Client: The target is the protein-export protein SecB.

Its sequence is: MADQDQNQANQNNNQEPSFGLQRTYIKDVSLEMPNAPQIFLEQEGPTVEVSINVGGQRLAETIFESTVTATVTTRVEDKVLYLIEATQAGIFEAANIPAEQLDPLLGIVCPTMLYPYLRANVADLINRTSLPPLHLTEVNFQNLYEQRLQQLAEQQGQPARQDSGIVLPPGVTRQ

The starting minibinder is: QIVEEPPEEFSEGGEEQVLAIMMRRVKRKAKAKGIPMTDEQIEAAARLQRARQKPNARYYRIVQ

Here is the predicted structure of the unmutated complex.
């Protein structure tokens, strides 16, 4: 008992680094089949475009929301079969972490932790279309993070704040 | 069967349909959040979102 009390006080007073997922949720989801029912008569095999985008925002001094958005555009020839957008979000606590370690934590680790939930949700949506199932493949969030850093460096290194599935002009986005 | 494919572009008409869907989604989300947006702002946001999707997009063909 005394060891636990002393350790808790030491963690607070020593500013020990901490990081953890507090909750995860579906922030937004949509499925559209704009060319149904006629599209079901098409005989050509479908093609699928998958795009994964990461976002996030600070909610408090040690509390952050991280998001991963999957956009799945499936077409037959040149017509949309279905278009899916799903955003998985997570609330993370990150305290006493140096700034140079915090950004990759939020940009790589958080999305990596959320992605399995997003994969499951997208697979469920595709199942609702009556079409053959499709599962998203693995994503290298380190590579995505590095690509984003290169894009920001080309824009004079200004990091983007957040993007939770809506790309809004500055000053319009609000939590 | 699922076969990974190189990128394949929509025609201009196919991209316009995707953009229209994205614009409806932007408008719906803005309305739900009480964020006023003009039609021009909605289109700009949708086009920016689409531009962010395409460079990292992966493509697959479903073969039976």
């Amino acid at each position: 008992m005394a060891d636990q009390d002393q350790n808790q006080a030491n963690q607070n007073n020593n500013q020990e680094p901490s990081f953890g997922l507090q909750r995860t949720y579906i922030k937004d989801v949509s499925l559209e089949m704009p060319n149904a029912p006629q599209i079901f008569l098409e005989q050509e095999g479908p093609t699928v475009e998958v795009s994964i985008n990461v976002g996030g925002q600070r909610l408090a001094e040690t509390i952050f929301e991280s998001t991963v958005t999957a956009t799945v555009t499936t077409r037959v020839e040149d017509k949309v079969l279905y278009l899916i957008e799903a955003t998985q979000a997570g609330i993370f606590e990150a305290a006493n972490i140096p700034a140079e370690q915090l950004d990759p934590l939020l940009g790589i680790v958080c999305p990596t932790m959320l992605y399995p939930y997003l994969r499951a949700n997208v697979a469920d949506l595709i199942n609702r279309t009556s079409l053959p199932p499709l599962h998203l493949t693995e994503v290298n969030f380190q590579n995505l993070y590095e690509q984003r850093l290169q894009q920001l460096a080309e824009q004079q290194g200004q990091p983007a704040r957040q993007d939770s599935g809506i790309v809004l002009p500055p000053g319009v986005t609000r939590q | 069967q699922i076969v990974e494919e190189p990128p394949e572009e929509f025609s201009e008409g196919g991209e316009e349909q995707v953009l229209a869907i994205m614009m409806r989604r932007v408008k719906r989300k803005a309305k739900a959040k009480g964020i006023p947006m003009t039609d021009e702002q909605i289109e700009a946001a949708a086009r920016l979102q689409r531009a962010r999707q395409k460079p990292n997009a992966r493509y697959y063909r479903i073969v039976q």

Consultant: All structures and binding effects discussed here are computed predictions, not measurements.

Client: What does E8->D do, in the loop after the binder's first strand?

Consultant: Predicted affinity is about the same. E8 forms a salt bridge and a backbone hydrogen bond with target R75, while the shorter aspartate keeps the charge but finds no lasting partner. That pairing appears dispensable, and the starting design remains the reference.

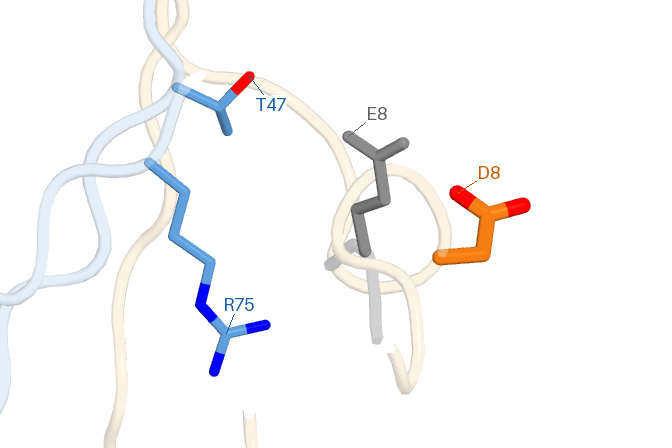
Binder edit E8->D near target T47 and R75, with the old side chain gray, the new one orange and target residues blue. The close-ups each come from a single predicted structure, whose polar contacts are dashed; the discussion ignores those that don't recur across predictions.

Client: What about K33->A, in the first helix?

Consultant: The predicted effect is positive, and this candidate becomes the reference. K33 has no stable contact with the target, whereas the backbone of A33 hydrogen-bonds to target R174. Binder I35 and M37 also settle against target D163 and P169, and binder R28 gains a hydrogen bond to target S30. Removing a long, charged side chain may let the target's C-terminal tail lie closer.

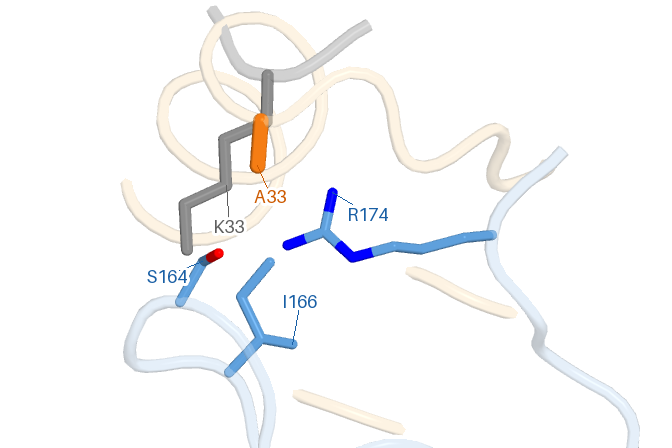
Binder edit K33->A with target S164, I166 and R174.

Client: How does Q53->N fare in the second helix?

Consultant: It makes little predicted difference, so the reference keeps glutamine. Q53 rests against target S51 and T71 and hydrogen-bonds to T71. The shorter amide stays against S51 but hydrogen-bonds to the target's own N53 instead, and binder Q49 loses its bond to target E85. The new polar contacts may roughly offset those lost.

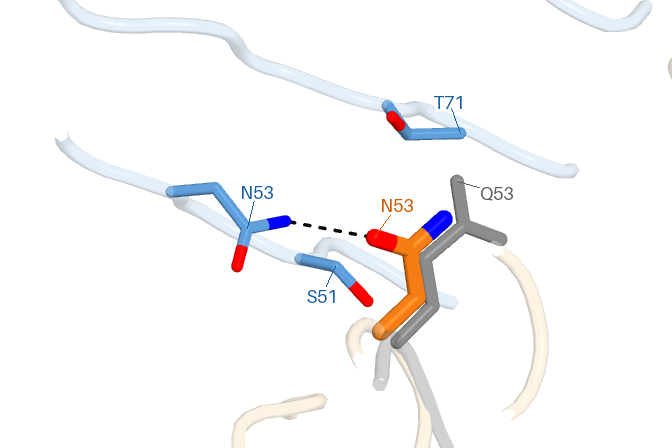
Binder edit Q53->N with the target's S51, N53 and T71.

Client: And R61->L, in the second strand?

Consultant: Predicted affinity is lower, and the edit is dropped. R61 only grazes target G45, P46 and T47. Leucine lies against target L134, but binder I2 loses that same partner, binder Y59 leaves target E49, and binder Y60 loses its backbone pairing with target V48. A hydrophobic residue here may pull the strand out of its usual alignment.

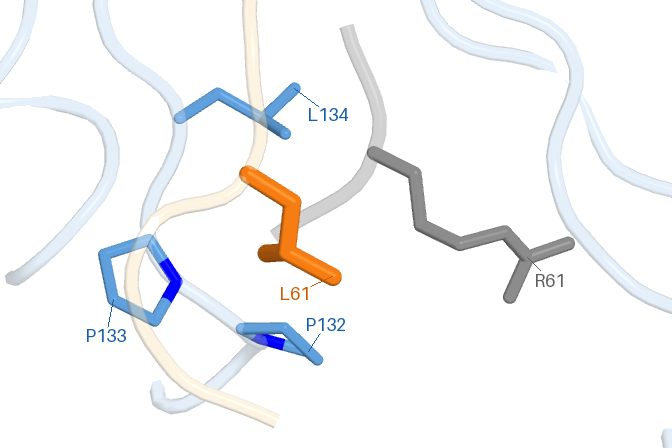
Binder edit R61->L with target P132, P133 and L134, the old binder overlaid on the new pose.

Client: What happens next door with Y60->M?

Consultant: The predicted effect is strongly negative, so tyrosine stays. Y60 pairs its backbone with target V48, lies against V50 and hydrogen-bonds to T137. Methionine touches T137 but pairs its backbone with target H135 instead. Distant contacts shift too: binder I2 leaves target L134, and binder F10 trades target D78 and V80 for E49. The aromatic ring and its hydroxyl probably hold the strand in place in a way that flexible methionine cannot.

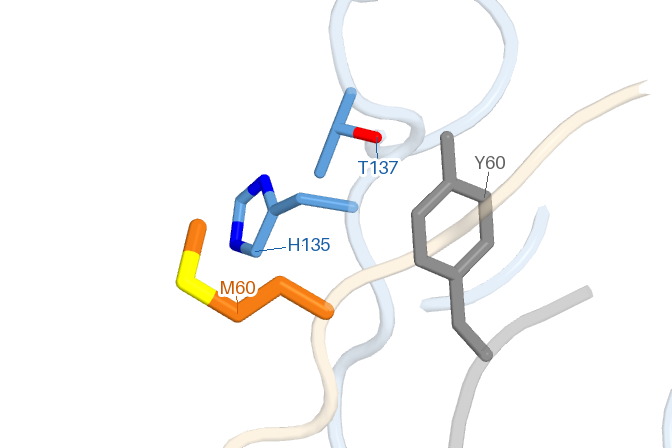
Binder edit Y60->M with target H135 and T137, the old binder overlaid on the new pose.

Client: What does Q41->N do in the second helix?

Consultant: Predicted affinity hardly moves, and the reference stands. Both amides sit against target V172, so this contact with the tail seems to tolerate a shorter side chain.

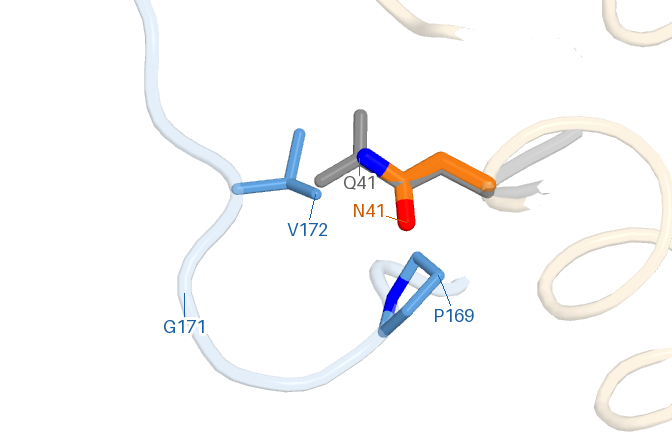
Binder edit Q41->N with target P169, G171 and V172.

Client: And A45->L, a turn further along?

Consultant: This candidate has lower predicted affinity and is set aside. A45 fits against target P169, while leucine keeps no stable target contact. Binder K29 loses target I166, binder A33 loses its bond to target R174, and the hydrogen bond to target S30 passes from binder R28 to R25. The likely reason is that alanine leaves room for the tail and leucine crowds it.

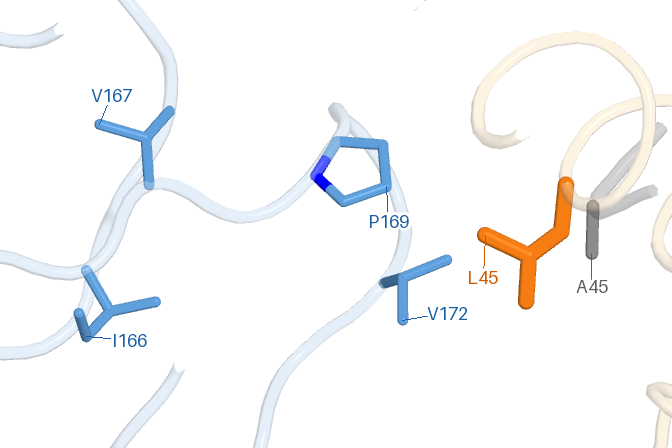
Binder edit A45->L with target I166, V167, P169 and V172.

Client: How about R25->H, in the first helix?

Consultant: The predicted effect is neutral, leaving the reference as it is. R25 lies against target S30 and L83, forms a salt bridge with E32 and hydrogen-bonds to the L83 backbone. Histidine makes just a hydrogen bond to E32, and binder R28 loses its bond to target S30. Arginine's wider reach apparently brings little net benefit.

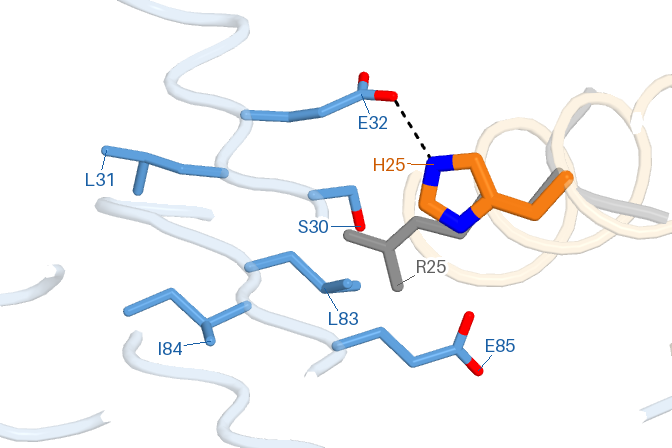
Binder edit R25->H with target S30, E32, L83 and E85.

Client: What comes of P36->K, in the loop between the helices?

Consultant: There is no real change in predicted affinity, and proline stays. P36 only brushes target V172, T173 and Q175, and lysine likewise skims V172 and Q175. The added charge finds no evident partner.

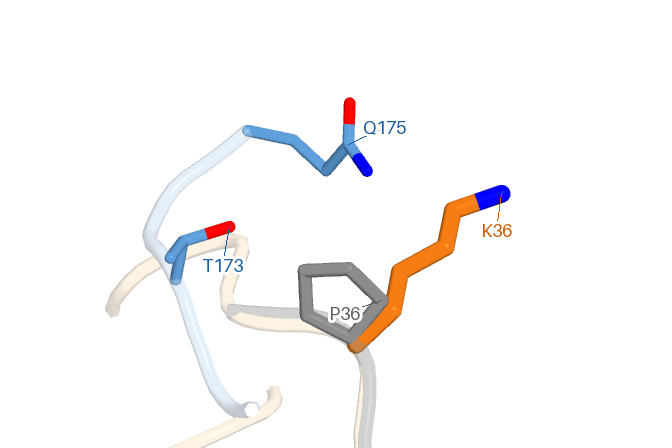
Binder edit P36->K with target T173 and Q175.

Client: And Q17->V, early in the first helix?

Consultant: Predicted affinity is level with the reference, which is retained. Q17 touches target P34 and hydrogen-bonds to N35. Valine preserves the P34 contact but has no polar group for the bond, which suggests that the bond contributes little.

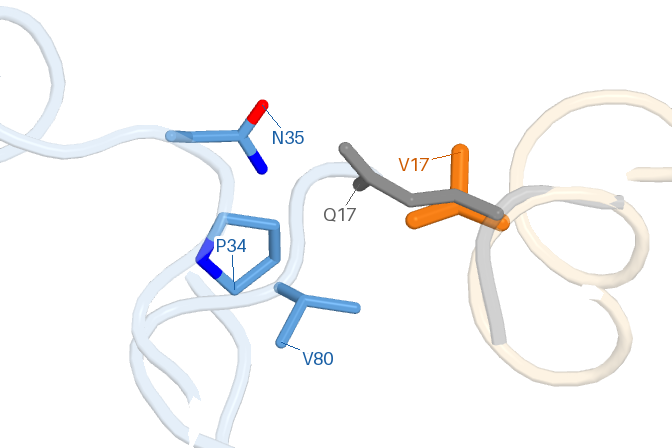
Binder edit Q17->V with target P34, N35 and V80.

Client: What does V26->L do in the same helix?

Consultant: Its predicted effect is negative, so valine is kept. V26 lightly touches target I166, and leucine has no lasting contact. Neighbouring binder R25 swings from target E32 and L83 to S30 and E85. The larger side chain may disturb local packing, though the faint contact at position 26 does not itself explain the result.

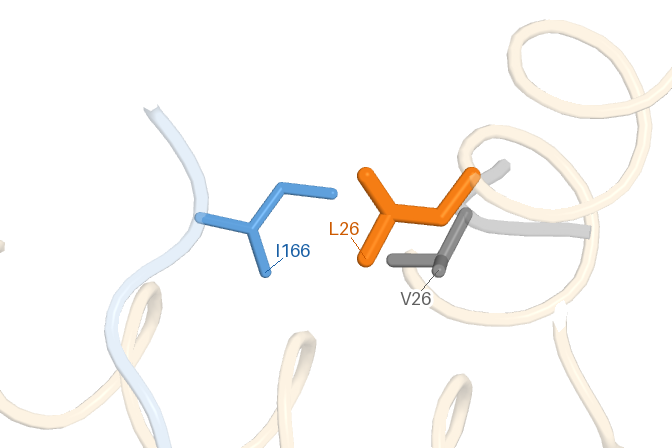
Binder edit V26->L with target I166.

Client: How does E5->I fare, in the loop after the first strand?

Consultant: Predicted affinity is higher, making K33->A + E5->I the reference. Both glutamate and isoleucine only graze target T47, so direct contact offers no clear explanation. The visible change is at binder F10, which moves from target T73, D78 and V80 to T47, V48 and E49. An uncharged, branched residue may favor a loop shape that lays the ring on this target strand.

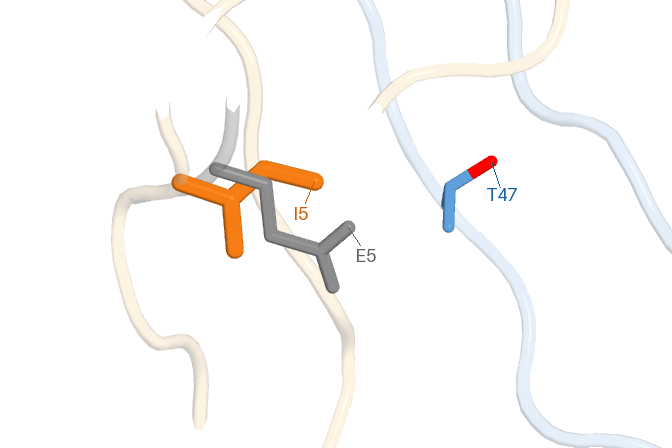
Binder edit E5->I with target T47.

Client: What about I62->V, in the second strand?

Consultant: The predicted effect is negligible, and isoleucine stays. Valine retains the backbone pairing and side-chain contact with target P46 but no longer reaches V48, while binder M37 loses target I166. A smaller branched residue seems sufficient while the backbone pairing holds.

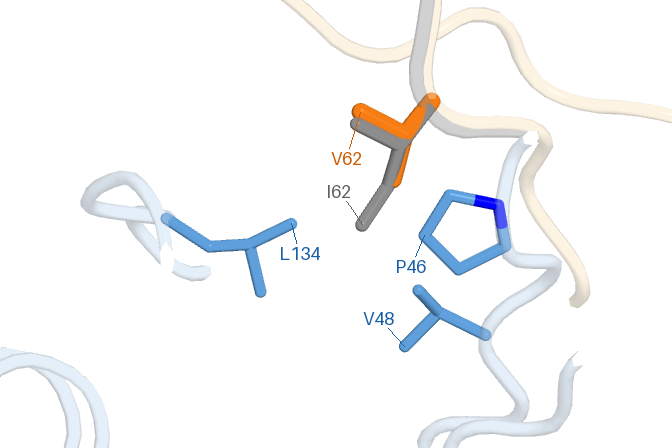
Binder edit I62->V with target P46, V48 and L134.

Client: And S11->E, in the loop before the first helix?

Consultant: It leaves predicted affinity about where it is, and is not carried forward. Serine hydrogen-bonds to target D78. Glutamate has no stable contact, plausibly because it avoids another acid, and binder F10 loses target V48. Neither lost contact appears essential.

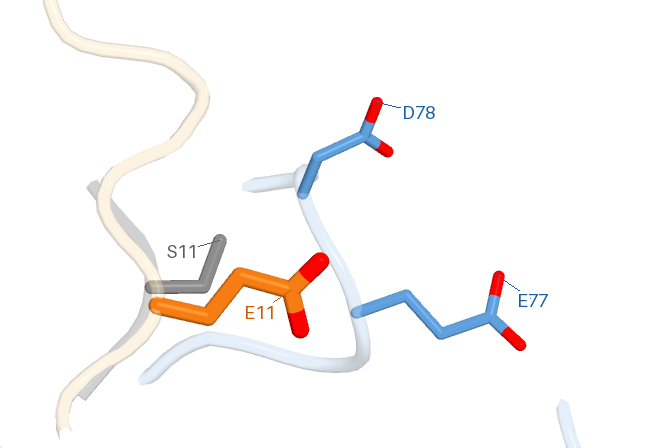
Binder edit S11->E with target E77 and D78.

Client: Back at binder position 25, what does R25->M do?

Consultant: The predicted effect is positive, and the reference becomes K33->A + E5->I + R25->M. Methionine keeps arginine's contacts with target S30 and E85 while giving up E32 and L83. Binder R24 now forms the salt bridge with target E32, although binder K29 loses its bridge to target D28. As histidine also suggests, arginine is not required here. Methionine may do better than either because it supplies flexible, nonpolar packing while its neighbour pairs with the acid.

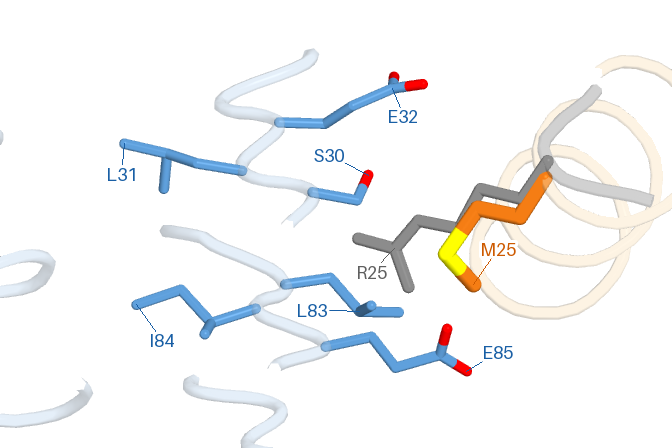
Binder edit R25->M with target S30, E32, L83 and E85.

Client: What about P36->E, between the helices?

Consultant: Predicted affinity is essentially unchanged, and so is the reference. Proline now rests against target Q175, and glutamate does the same. With lysine also tolerated, this position seems indifferent to charge.

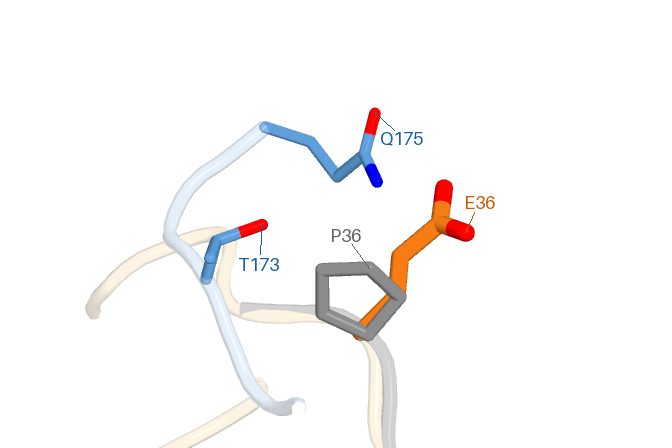
Binder edit P36->E with target T173 and Q175.

Client: And G14->A, just before the first helix?

Consultant: This candidate has a neutral predicted effect, so glycine remains. G14 makes a backbone hydrogen bond with target D78, whereas alanine leans on target R75 and K79. The backbone bond to R75 passes from binder G13 to S11, binder Q17 bonds to the target V80 backbone, and binder R61 meets target T47. The loop seems to find a comparable arrangement.

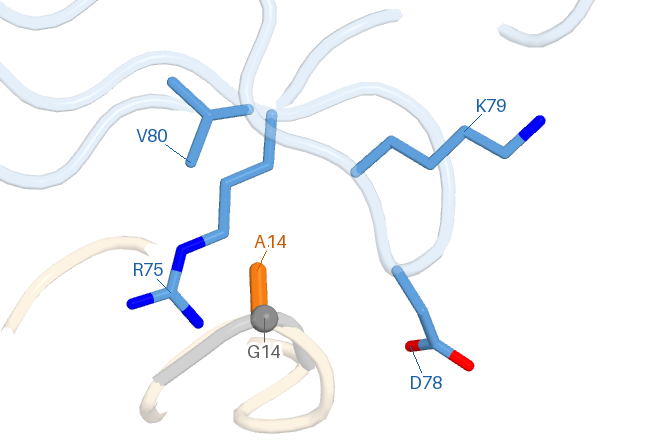
Binder edit G14->A with target R75, D78, K79 and V80.

Client: Which candidate ranks best overall?

Consultant: The one carrying E5->I + R25->M + K33->A. Its predicted affinity is much higher than that of the starting design, and its interface is modelled with confidence.

Its sequence is: QIVEIPPEEFSEGGEEQVLAIMMRMVKRKAKAAGIPMTDEQIEAAARLQRARQKPNARYYRIVQ

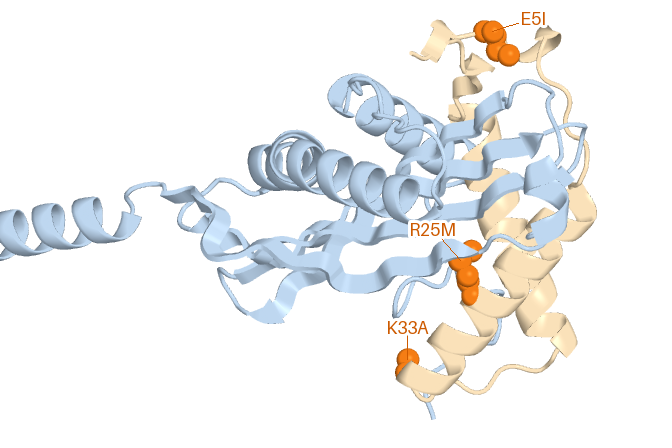
The whole final complex, with the target pale blue, the binder pale orange and side chains that differ from the start as orange spheres.

Client: What does SecB want from a binder, then?

Consultant: The predictions favor a strand whose backbone at binder R58, Y60 and I62 pairs with target V50, V48 and P46. Tyrosine at 60 is the clearest side-chain preference, while 62 accepts isoleucine or valine. Nearby, they favor isoleucine at binder position 5, with the ring of F10 against target T47 and E49.

Along the first helix, the favored model places nonpolar binder V18 and I21 against target L83, and binder M25 against target S30 and E85. Basic binder R24, R28 and K29 meet target E32, D28 and E85. Small residues, alanine at binder positions 33 and 45, appear to make room for the target's tail.

The edits to avoid, by these predictions, are methionine at binder position 60 and leucine at 26, 45 or 61. Binder positions 8, 11, 14, 17, 36, 41 and 53 tolerate the replacements tried, so preserving each polar contact seems less important than keeping the strand aligned and the tail uncrowded.